# Mutating a minibinder against a phage minor tail protein

The target was a minor tail protein from unclassified Caudoviricetes, possibly a single domain of it.

Target sequence: MAALTTKVLSDDGSAPTLAAANATDTAQVGNGLNTFLVYRNTGSAGSATATITPPGKTSYGVNLPPKTITVPTSGEAWVPLRREYADETGRASITHAGAGLGDLKVAVVRVG

Starting binder sequence: MSRREQARLVVEVFGGEGYPSGPDADLIRRQARRAAEVALRPEEEWSEEDRDRLAIFRALLRLAVRIARRRHHQ

Predicted starting complex, target first:
């Protein structure tokens, strides 16, 4: 499990660097409007998945649905980090799986 | 600013000559273009799947406006 560091996409135009995803990672959600998980699947072994498990329940007491994203071979994805994903410390929990996990790269990017 | 003007600004700022090159930067360019394409569709055509793309667009737009303002003051 790793706590991913937030990379800032600032007005100086710098680009964030993606690094190998772990089987489990955490990420700071921030204000829920401008922070994103950014993925690339760099290989050909297969798809990788990312699943965010929200910690809370609906007003009816049912677990909030997990968010699942599939990143195909040679594919990419940007996933908004929403407030409902955050635990009491403000972090989302993400699990990664699939044949492409060994080729999956990730960054947490705050835009602005 | 109209939605067309907003989309054009996002693509121009992140696809323009001043933005860095490289595979991580190209990822930003591709996402900016994809998000702008969704933002340009009529609102009645927006699906629940588009929700994430629109969130990306709004965030990129806020940054693009700030970049554009800085360029005008130089």
């Amino acid at each position: 499990m790793a706590a991913l560091t937030t990379k800032v996409l600032s007005d100086d135009g710098s680009a964030p660097t993606l690094a190998a995803a772990n089987a489990t990672d955490t990420a700071q959600v921030g204000n829920g409007l401008n922070t994103f998980l950014v993925y690339r699947n760099t290989g050909s072994a297969g798809s990788a998945t990312a699943t965010i498990t929200p910690p809370g329940k609906t007003s009816y007491g049912v677990n909030l649905p997990p968010k699942t994203i599939t990143v195909p071979t040679s594919g990419e994805a940007w996933v908004p980090l929403r407030r409902e994903y955050a635990d009491e410390t403000g972090r989302a929990s993400i699990t990664h799986a699939g044949a492409g996990l060994g080729d999956l790269k990730v960054a947490v990017v705050r835009v602005g | 600013m109209s939605r067309r003007e907003q989309a054009r600004l996002v693509v121009e700022v992140f696809g323009g000559e001043g933005y860095p090159s490289g595979p991580d930067a190209d990822l930003i360019r591709r996402q900016a273009r994809r998000a702008a394409e969704v933002a340009l569709r009529p609102e009645e055509e927006w699906s629940e799947e588009d929700r994430d793309r629109l969130a990306i667009f709004r965030a990129l737009l806020r940054l693009a406006v700030r970049i554009a303002r800085r360029r005008h003051h130089q």

All structures and binding effects described here were computed, and none was observed experimentally.

## Design 1: I to L at position 28, R to Y at position 51

The starting binder served as the first reference. Its I28, in helix 2, packed against target L9, P16 and W78, while R51, in helix 3, lay against the similarly charged target R82. Predicted effect on affinity, both mutations together: essentially none.

L28 kept target L9 and W78 but lost P16, and Y51 made no consistent contact. Reduced packing may have offset any relief of charge repulsion. Neither mutation was kept.

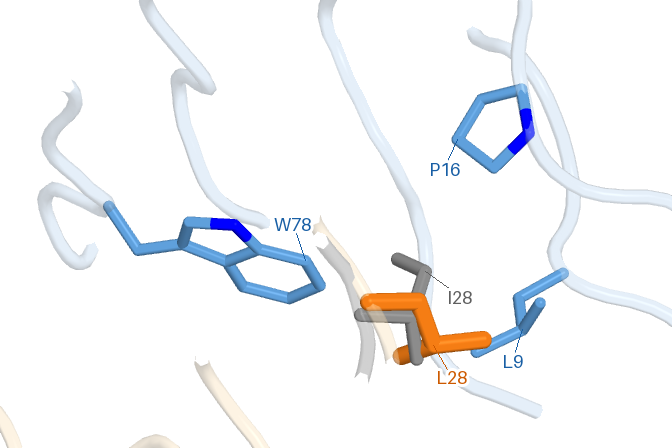
I to L at position 28 near target L9, P16 and W78, with the old side chain gray, the new one orange and target residues blue. Here and below, any dashes link polar atoms that lie close in one sampled model; a bond that most other predictions lack is treated as absent in the text.

## Design 2: L to V at position 63

Binder L63, in helix 3, touched target L9, S10, D11 and V111. In the prediction, valine appeared inconsequential for binding.

The shorter side chain reached only target V111, suggesting that leucine's other contacts were dispensable. The reference was unchanged.

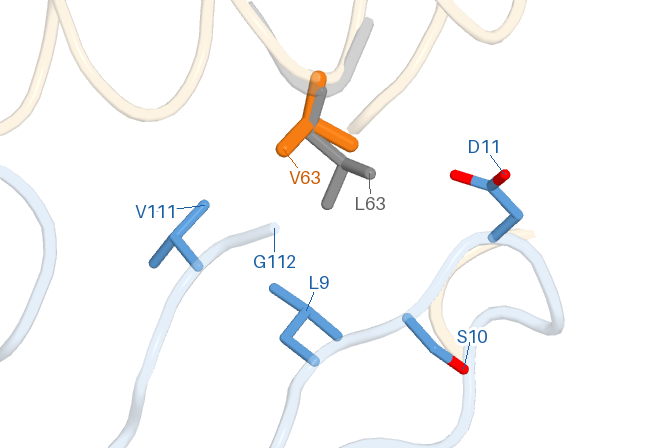
L to V at position 63, with target L9, S10, D11 and V111.

## Design 3: A to L at position 59, R to V at position 70

In helix 3, A59 sat against target N34, F36 and V111, and R70 hydrogen-bonded to the backbone of target D11. With these mutations introduced, the binder's predicted affinity fell.

L59 found no new partners, V70 only grazed target D11, and binder Q31 lost its hydrogen bond to target E76. Either crowding at 59 or the missing polar contact at 70 could have been responsible. Both mutations were dropped.

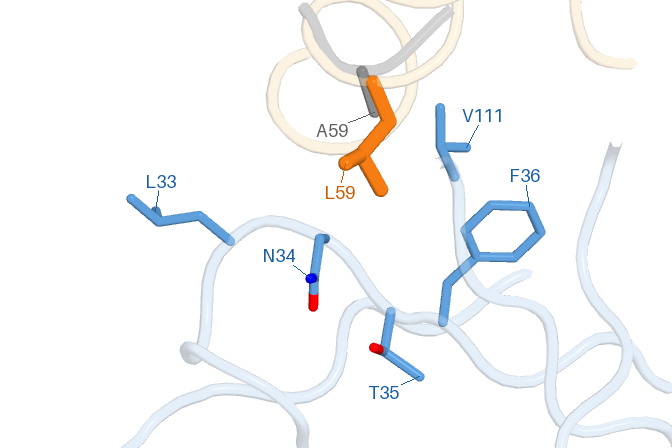
A to L at position 59, with target N34, F36 and V111.

## Design 4: Y to I at position 19, A to R at position 55

Binder Y19, in a loop, touched target G13, and A55, in helix 3, rested on target P80. The computed outcome, with the reference as the point of comparison, was a wash.

I19 added contact with target D11, and binder S21 gained a backbone hydrogen bond to target A15. R55 kept target P80 but brought its positive charge close to R82. These changes may have canceled out, and the reference stood.

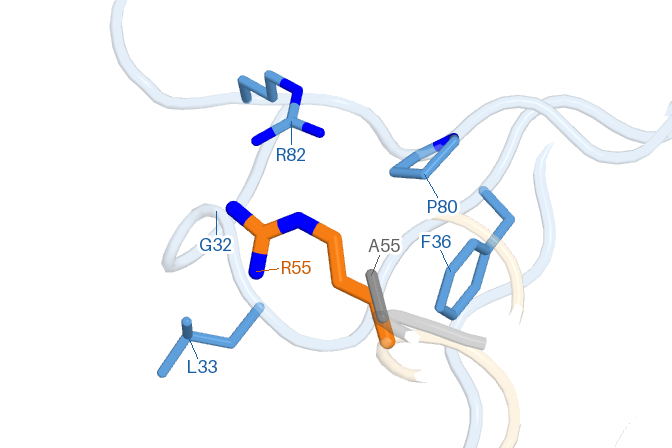
A to R at position 55, with target P80 and R82.

## Design 5: L to R at position 63

Binder L63 lay between the target's L9–D11 stretch and V111. On this prediction, arginine would make binding about the same.

R63 formed a salt bridge with target D11 and hydrogen bonds to the backbones of L9 and V111. The cost of stripping water from a charged group may have consumed the benefit. Leucine was retained.

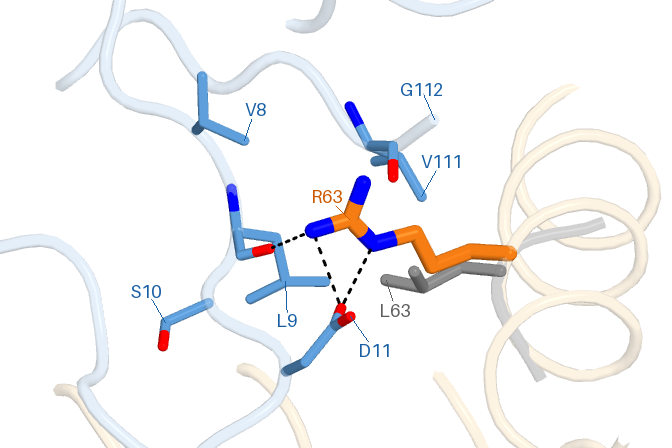
L to R at position 63, with target L9, D11, V111 and G112.

## Design 6: L to Q at position 27

Binder L27, in helix 2, packed against target V38, R40, E76 and W78. Predicted effect on affinity, glutamine at 27: strongly beneficial.

Q27 hydrogen-bonded to the backbone of target Y39 and to R40, while still touching E76. An amide can both donate and accept hydrogen bonds, so it probably satisfied polar groups that leucine had merely covered. This design became the reference.

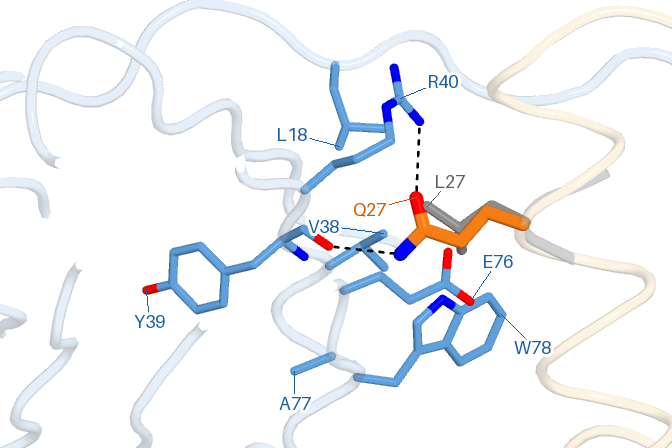
L to Q at position 27, with target V38, Y39, R40, E76 and W78.

## Design 7: Q to H at position 27, I to M at position 56

Binder Q27 held the target's Y39 backbone and R40, and I56, in helix 3, packed on target F36 and W78. The pair appeared highly detrimental to modelled binding.

H27 hydrogen-bonded to target E76 and W78 instead, while M56 kept isoleucine's partners. The rigid ring may have been unable to reproduce glutamine's geometry, although a cost from the more flexible methionine could not be excluded. Both were discarded.

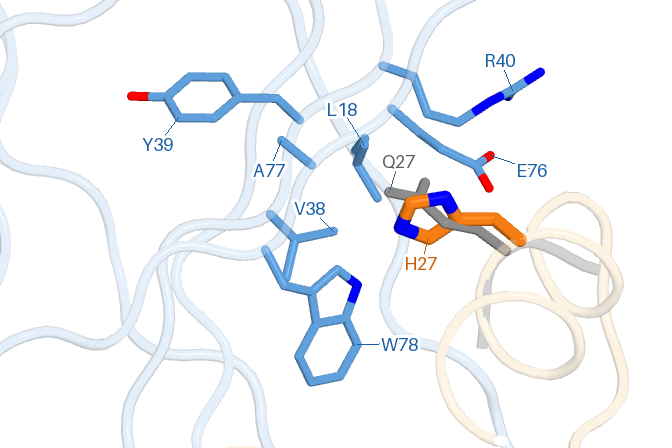
Q to H at position 27, with target Y39, R40, E76 and W78.

## Design 8: P to W at position 23

Binder P23, in the loop before helix 2, only brushed target R40. With tryptophan introduced, the computed affinity fell.

W23 packed widely, against target L9, P16, V38, W78 and V109. However, binder Q27 lost its bond to the target's Y39 backbone, gaining one to W78, and binder D24 lost touch with target P16 and T17. The bulky ring seemed to gain surface by displacing better interactions. Proline stayed.

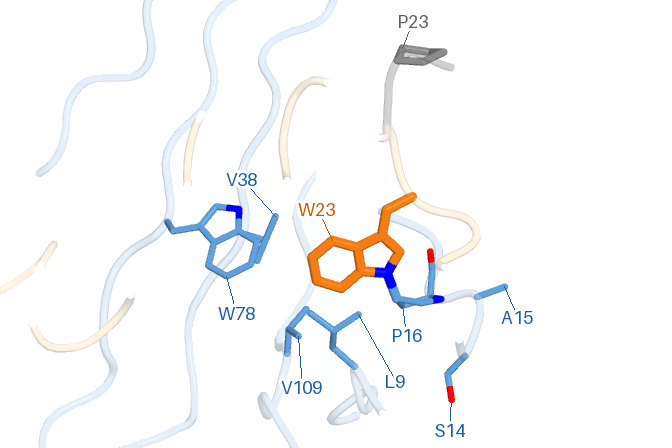
P to W at position 23, with the old binder overlaid on the new pose, near target L9, P16, V38, W78 and V109.

## Design 9: Q to W at position 27, Q to L at position 31

In helix 2, Q27 bonded to target Y39 and R40, while Q31 hydrogen-bonded to target E76 and touched W78. The predicted outcome against the reference was a large loss.

W27 packed on target P16, V38 and W78, and L31 on W78, but the hydrogen bonds of both glutamines were gone. Hydrophobic contact was apparently a poor replacement on this partly polar surface, though the two mutations were not separated. Neither was kept.

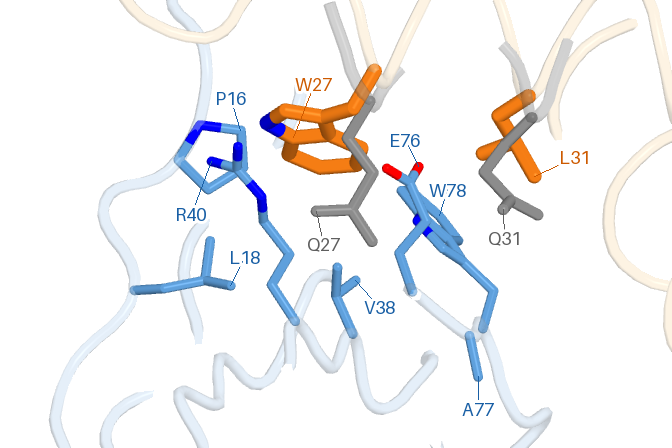
Q to W at position 27 and Q to L at position 31, with target V38, R40, E76 and W78.

## Design 10: A to G at position 25, A to L at position 55

Binder A25, in helix 2, scarcely reached target A15, and A55 lay on target P80. On this prediction, the two mutations would make binding no different.

G25 remained marginal, and L55 still packed only on target P80. The larger side chain seemed to fit without finding anything more to grip. The reference was unchanged.

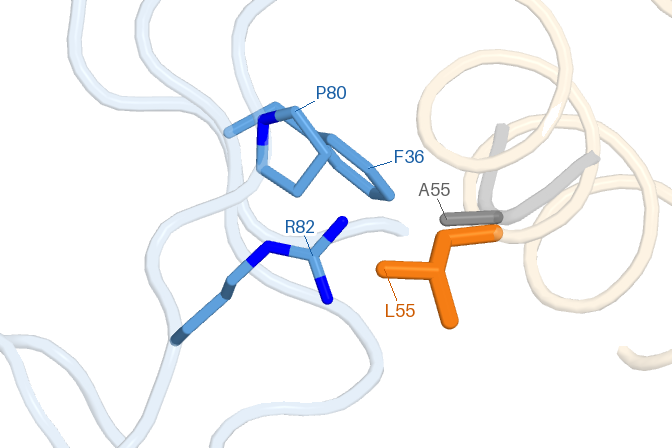
A to L at position 55, with target F36, P80 and R82.

## Design 11: D to E at position 52, L to G at position 63

Binder D52, in helix 3, formed salt bridges with target K67 and R82 and touched P80. Binder L63 contacted target L9, S10, V111 and G112. Predicted effect on affinity, this pair: strongly detrimental.

E52 kept both salt bridges but left target P80, and G63 made almost no contact. Unlike valine and arginine earlier, glycine left target V111 uncovered, and it also tends to destabilize helices. That was a plausible cause, but the longer acid at 52 may have contributed. Both were dropped.

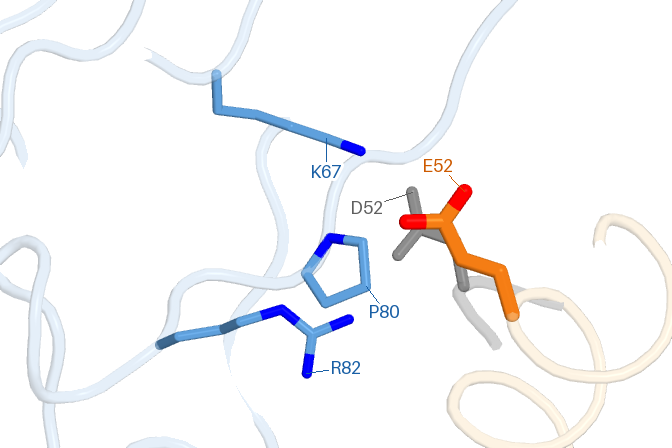
D to E at position 52, with target K67, P80 and R82.

## Design 12: R to D at position 51, V to L at position 65

In helix 3, R51 sat near the positive target R82, and V65 had no persistent target contact. These mutations appeared beneficial to predicted binding.

D51 hardly touched target R82, L65 stayed off the interface, and binder R34 gained a salt bridge with target E76. Charge reversal may have supplied a longer-range attraction that the neutral tyrosine of design 1 could not. Leucine also favors helices more than valine does, so the credit could not be assigned. This design became the reference.

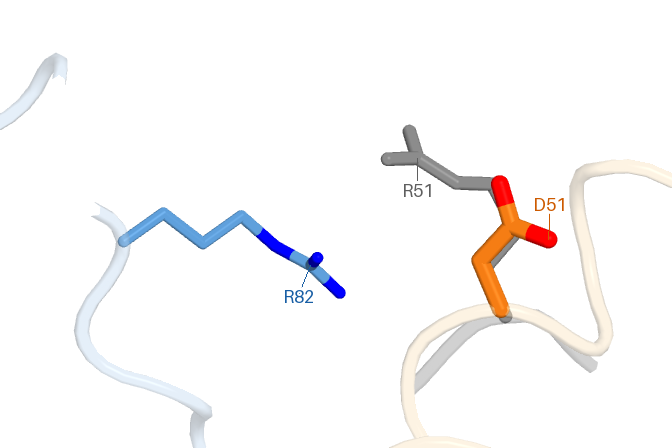
R to D at position 51, with target R82.

## Design 13: R to E at position 53, R to H at position 66

Also in helix 3, R53 made no lasting target contact, and R66 just reached target G112. With both mutations introduced, the modelled affinity rose.

H66 packed against target D11 and hydrogen-bonded to it. Binder Y19 also settled against target S10 and D11, bonding to the S10 backbone. A firmer hold on this target loop may explain the gain, although E53, still out of contact, could have helped by reducing the binder's positive charge. Both mutations entered the reference.

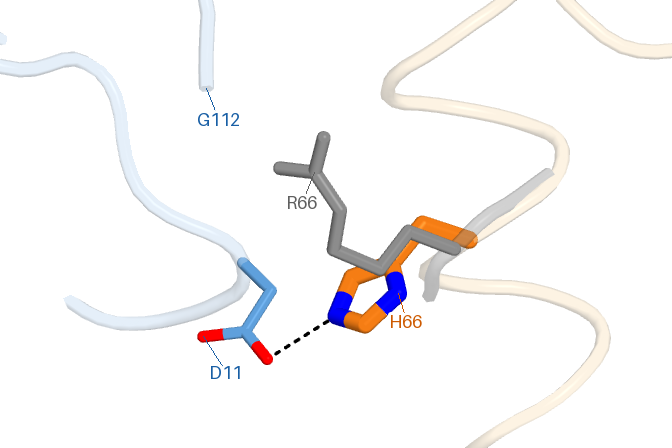
R to H at position 66, with target D11 and G112.

## Design 14: A to P at position 55

Binder A55 rested on target P80 from within helix 3. The computed outcome for proline, compared with the reference, was a large loss.

P55 still touched target P80, and the contact changes elsewhere, including a lost hydrogen bond from binder S21 to target S14, explained little. Proline lacks the backbone NH that a helix needs, so it probably strained the segment carrying binder D52 and I56. Alanine was retained.

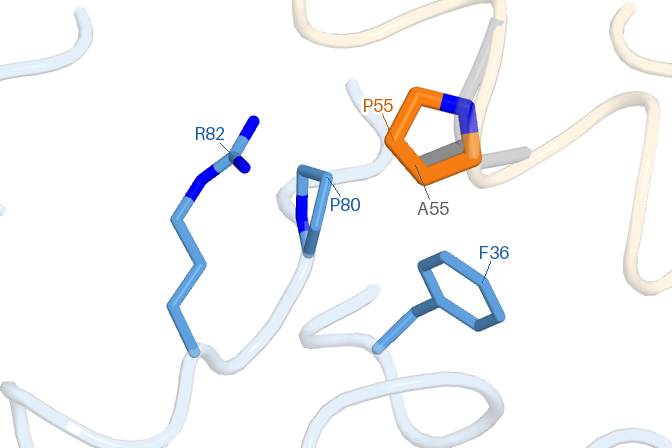
A to P at position 55, with target F36, P80 and R82.

## Design 15: S to R at position 21, R to Y at position 34

In the binder loop, S21 made backbone hydrogen bonds with target G13 and A15 and a further bond to S14. R34, in helix 2, formed a salt bridge with target E76. On this prediction, the mutations would make binding weaker.

R21 preserved the backbone pairing but traded target S14 for a bond to the D12 backbone. Y34 had no stable contact. Losing the salt bridge, serine's compact hydrogen bond or both probably accounted for the decline. The reference stood.

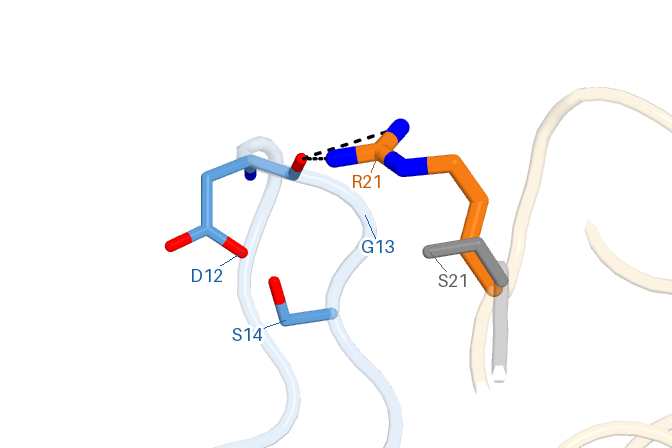
S to R at position 21, with target D12, G13 and S14.

## Design 16: A to V at position 55, R to W at position 62

In helix 3, A55 touched target P80, while R62 had no regular partner on the target. Predicted effect on affinity, the two combined: detrimental.

V55 added contact with target F36 and W62 reached G112, but binder Y19 lost its hold on target S10 and D11. That loss, or valine's poor suitability for helices, may have outweighed the added packing. Neither mutation was kept.

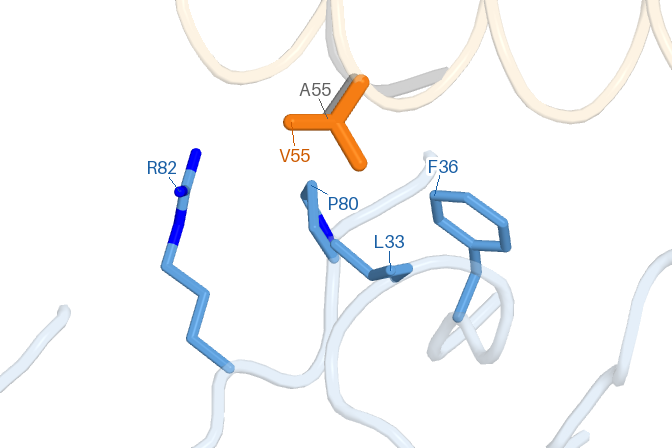
A to V at position 55, with target F36 and P80.

## Design 17: S to D at position 21, D to S at position 24

Binder S21 bonded to target G13, S14 and A15. D24, in helix 2, packed on target L18 and formed a salt bridge with R40. The pair appeared severely detrimental to predicted binding.

The binder shifted on the target. D21 made only glancing contacts, S24 formed a backbone hydrogen bond with target E76, and binder Y19 left target S10 and D11. Two neighboring anchors had gone together, which likely let the pose slip. Both mutations were discarded.

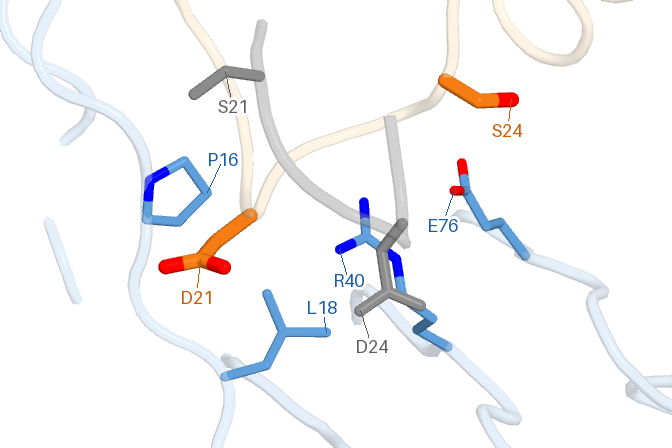
S to D at position 21 and D to S at position 24, with the old binder overlaid on the new pose, near target P16, L18, R40 and E76.

## The resulting binder and what the target favored

Design 13 was the best overall, with a confidently modelled interface and far better predicted binding than the start. It carried L to Q at position 27, R to D at 51, R to E at 53, V to L at 65 and R to H at 66.

Final binder sequence: MSRREQARLVVEVFGGEGYPSGPDADQIRRQARRAAEVALRPEEEWSEEDDDELAIFRALLRLALHIARRRHHQ

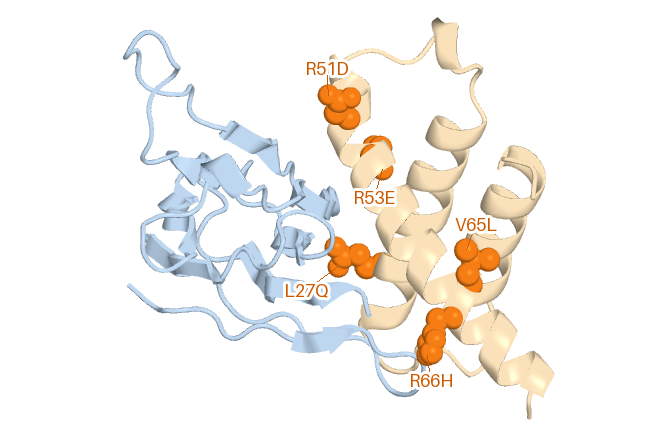
The final complex, with the target pale blue, the binder pale orange and side chains that differ from the start as orange spheres.

The predictions most clearly favored glutamine at binder position 27, bonded to the target's Y39 backbone and R40. Around it, they favored complementary charges: an acid at 24 for target R40, and arginines at 30 and 34 for target E76. At helix 3, they favored aspartate at 52 for target K67 and R82, and possibly a second acid at 51.

In the models, binder I28, I56, A59, L60 and L63 supplied nonpolar packing across target L9, F36, W78 and V111, with position 63 also tolerating valine or arginine. Binder Y19, S21, H66 and R70 held the target's S10–A15 loop through hydrogen bonds and a salt bridge.

The predictions disfavored proline at 55 and tryptophan at 23. They also went against designs with rings at 27, glycine at 63 or replacements for S21 and D24, although those mutations were only tried in pairs. Overall, this target was predicted to reward well-placed polar groups on intact helices more than added hydrophobic bulk.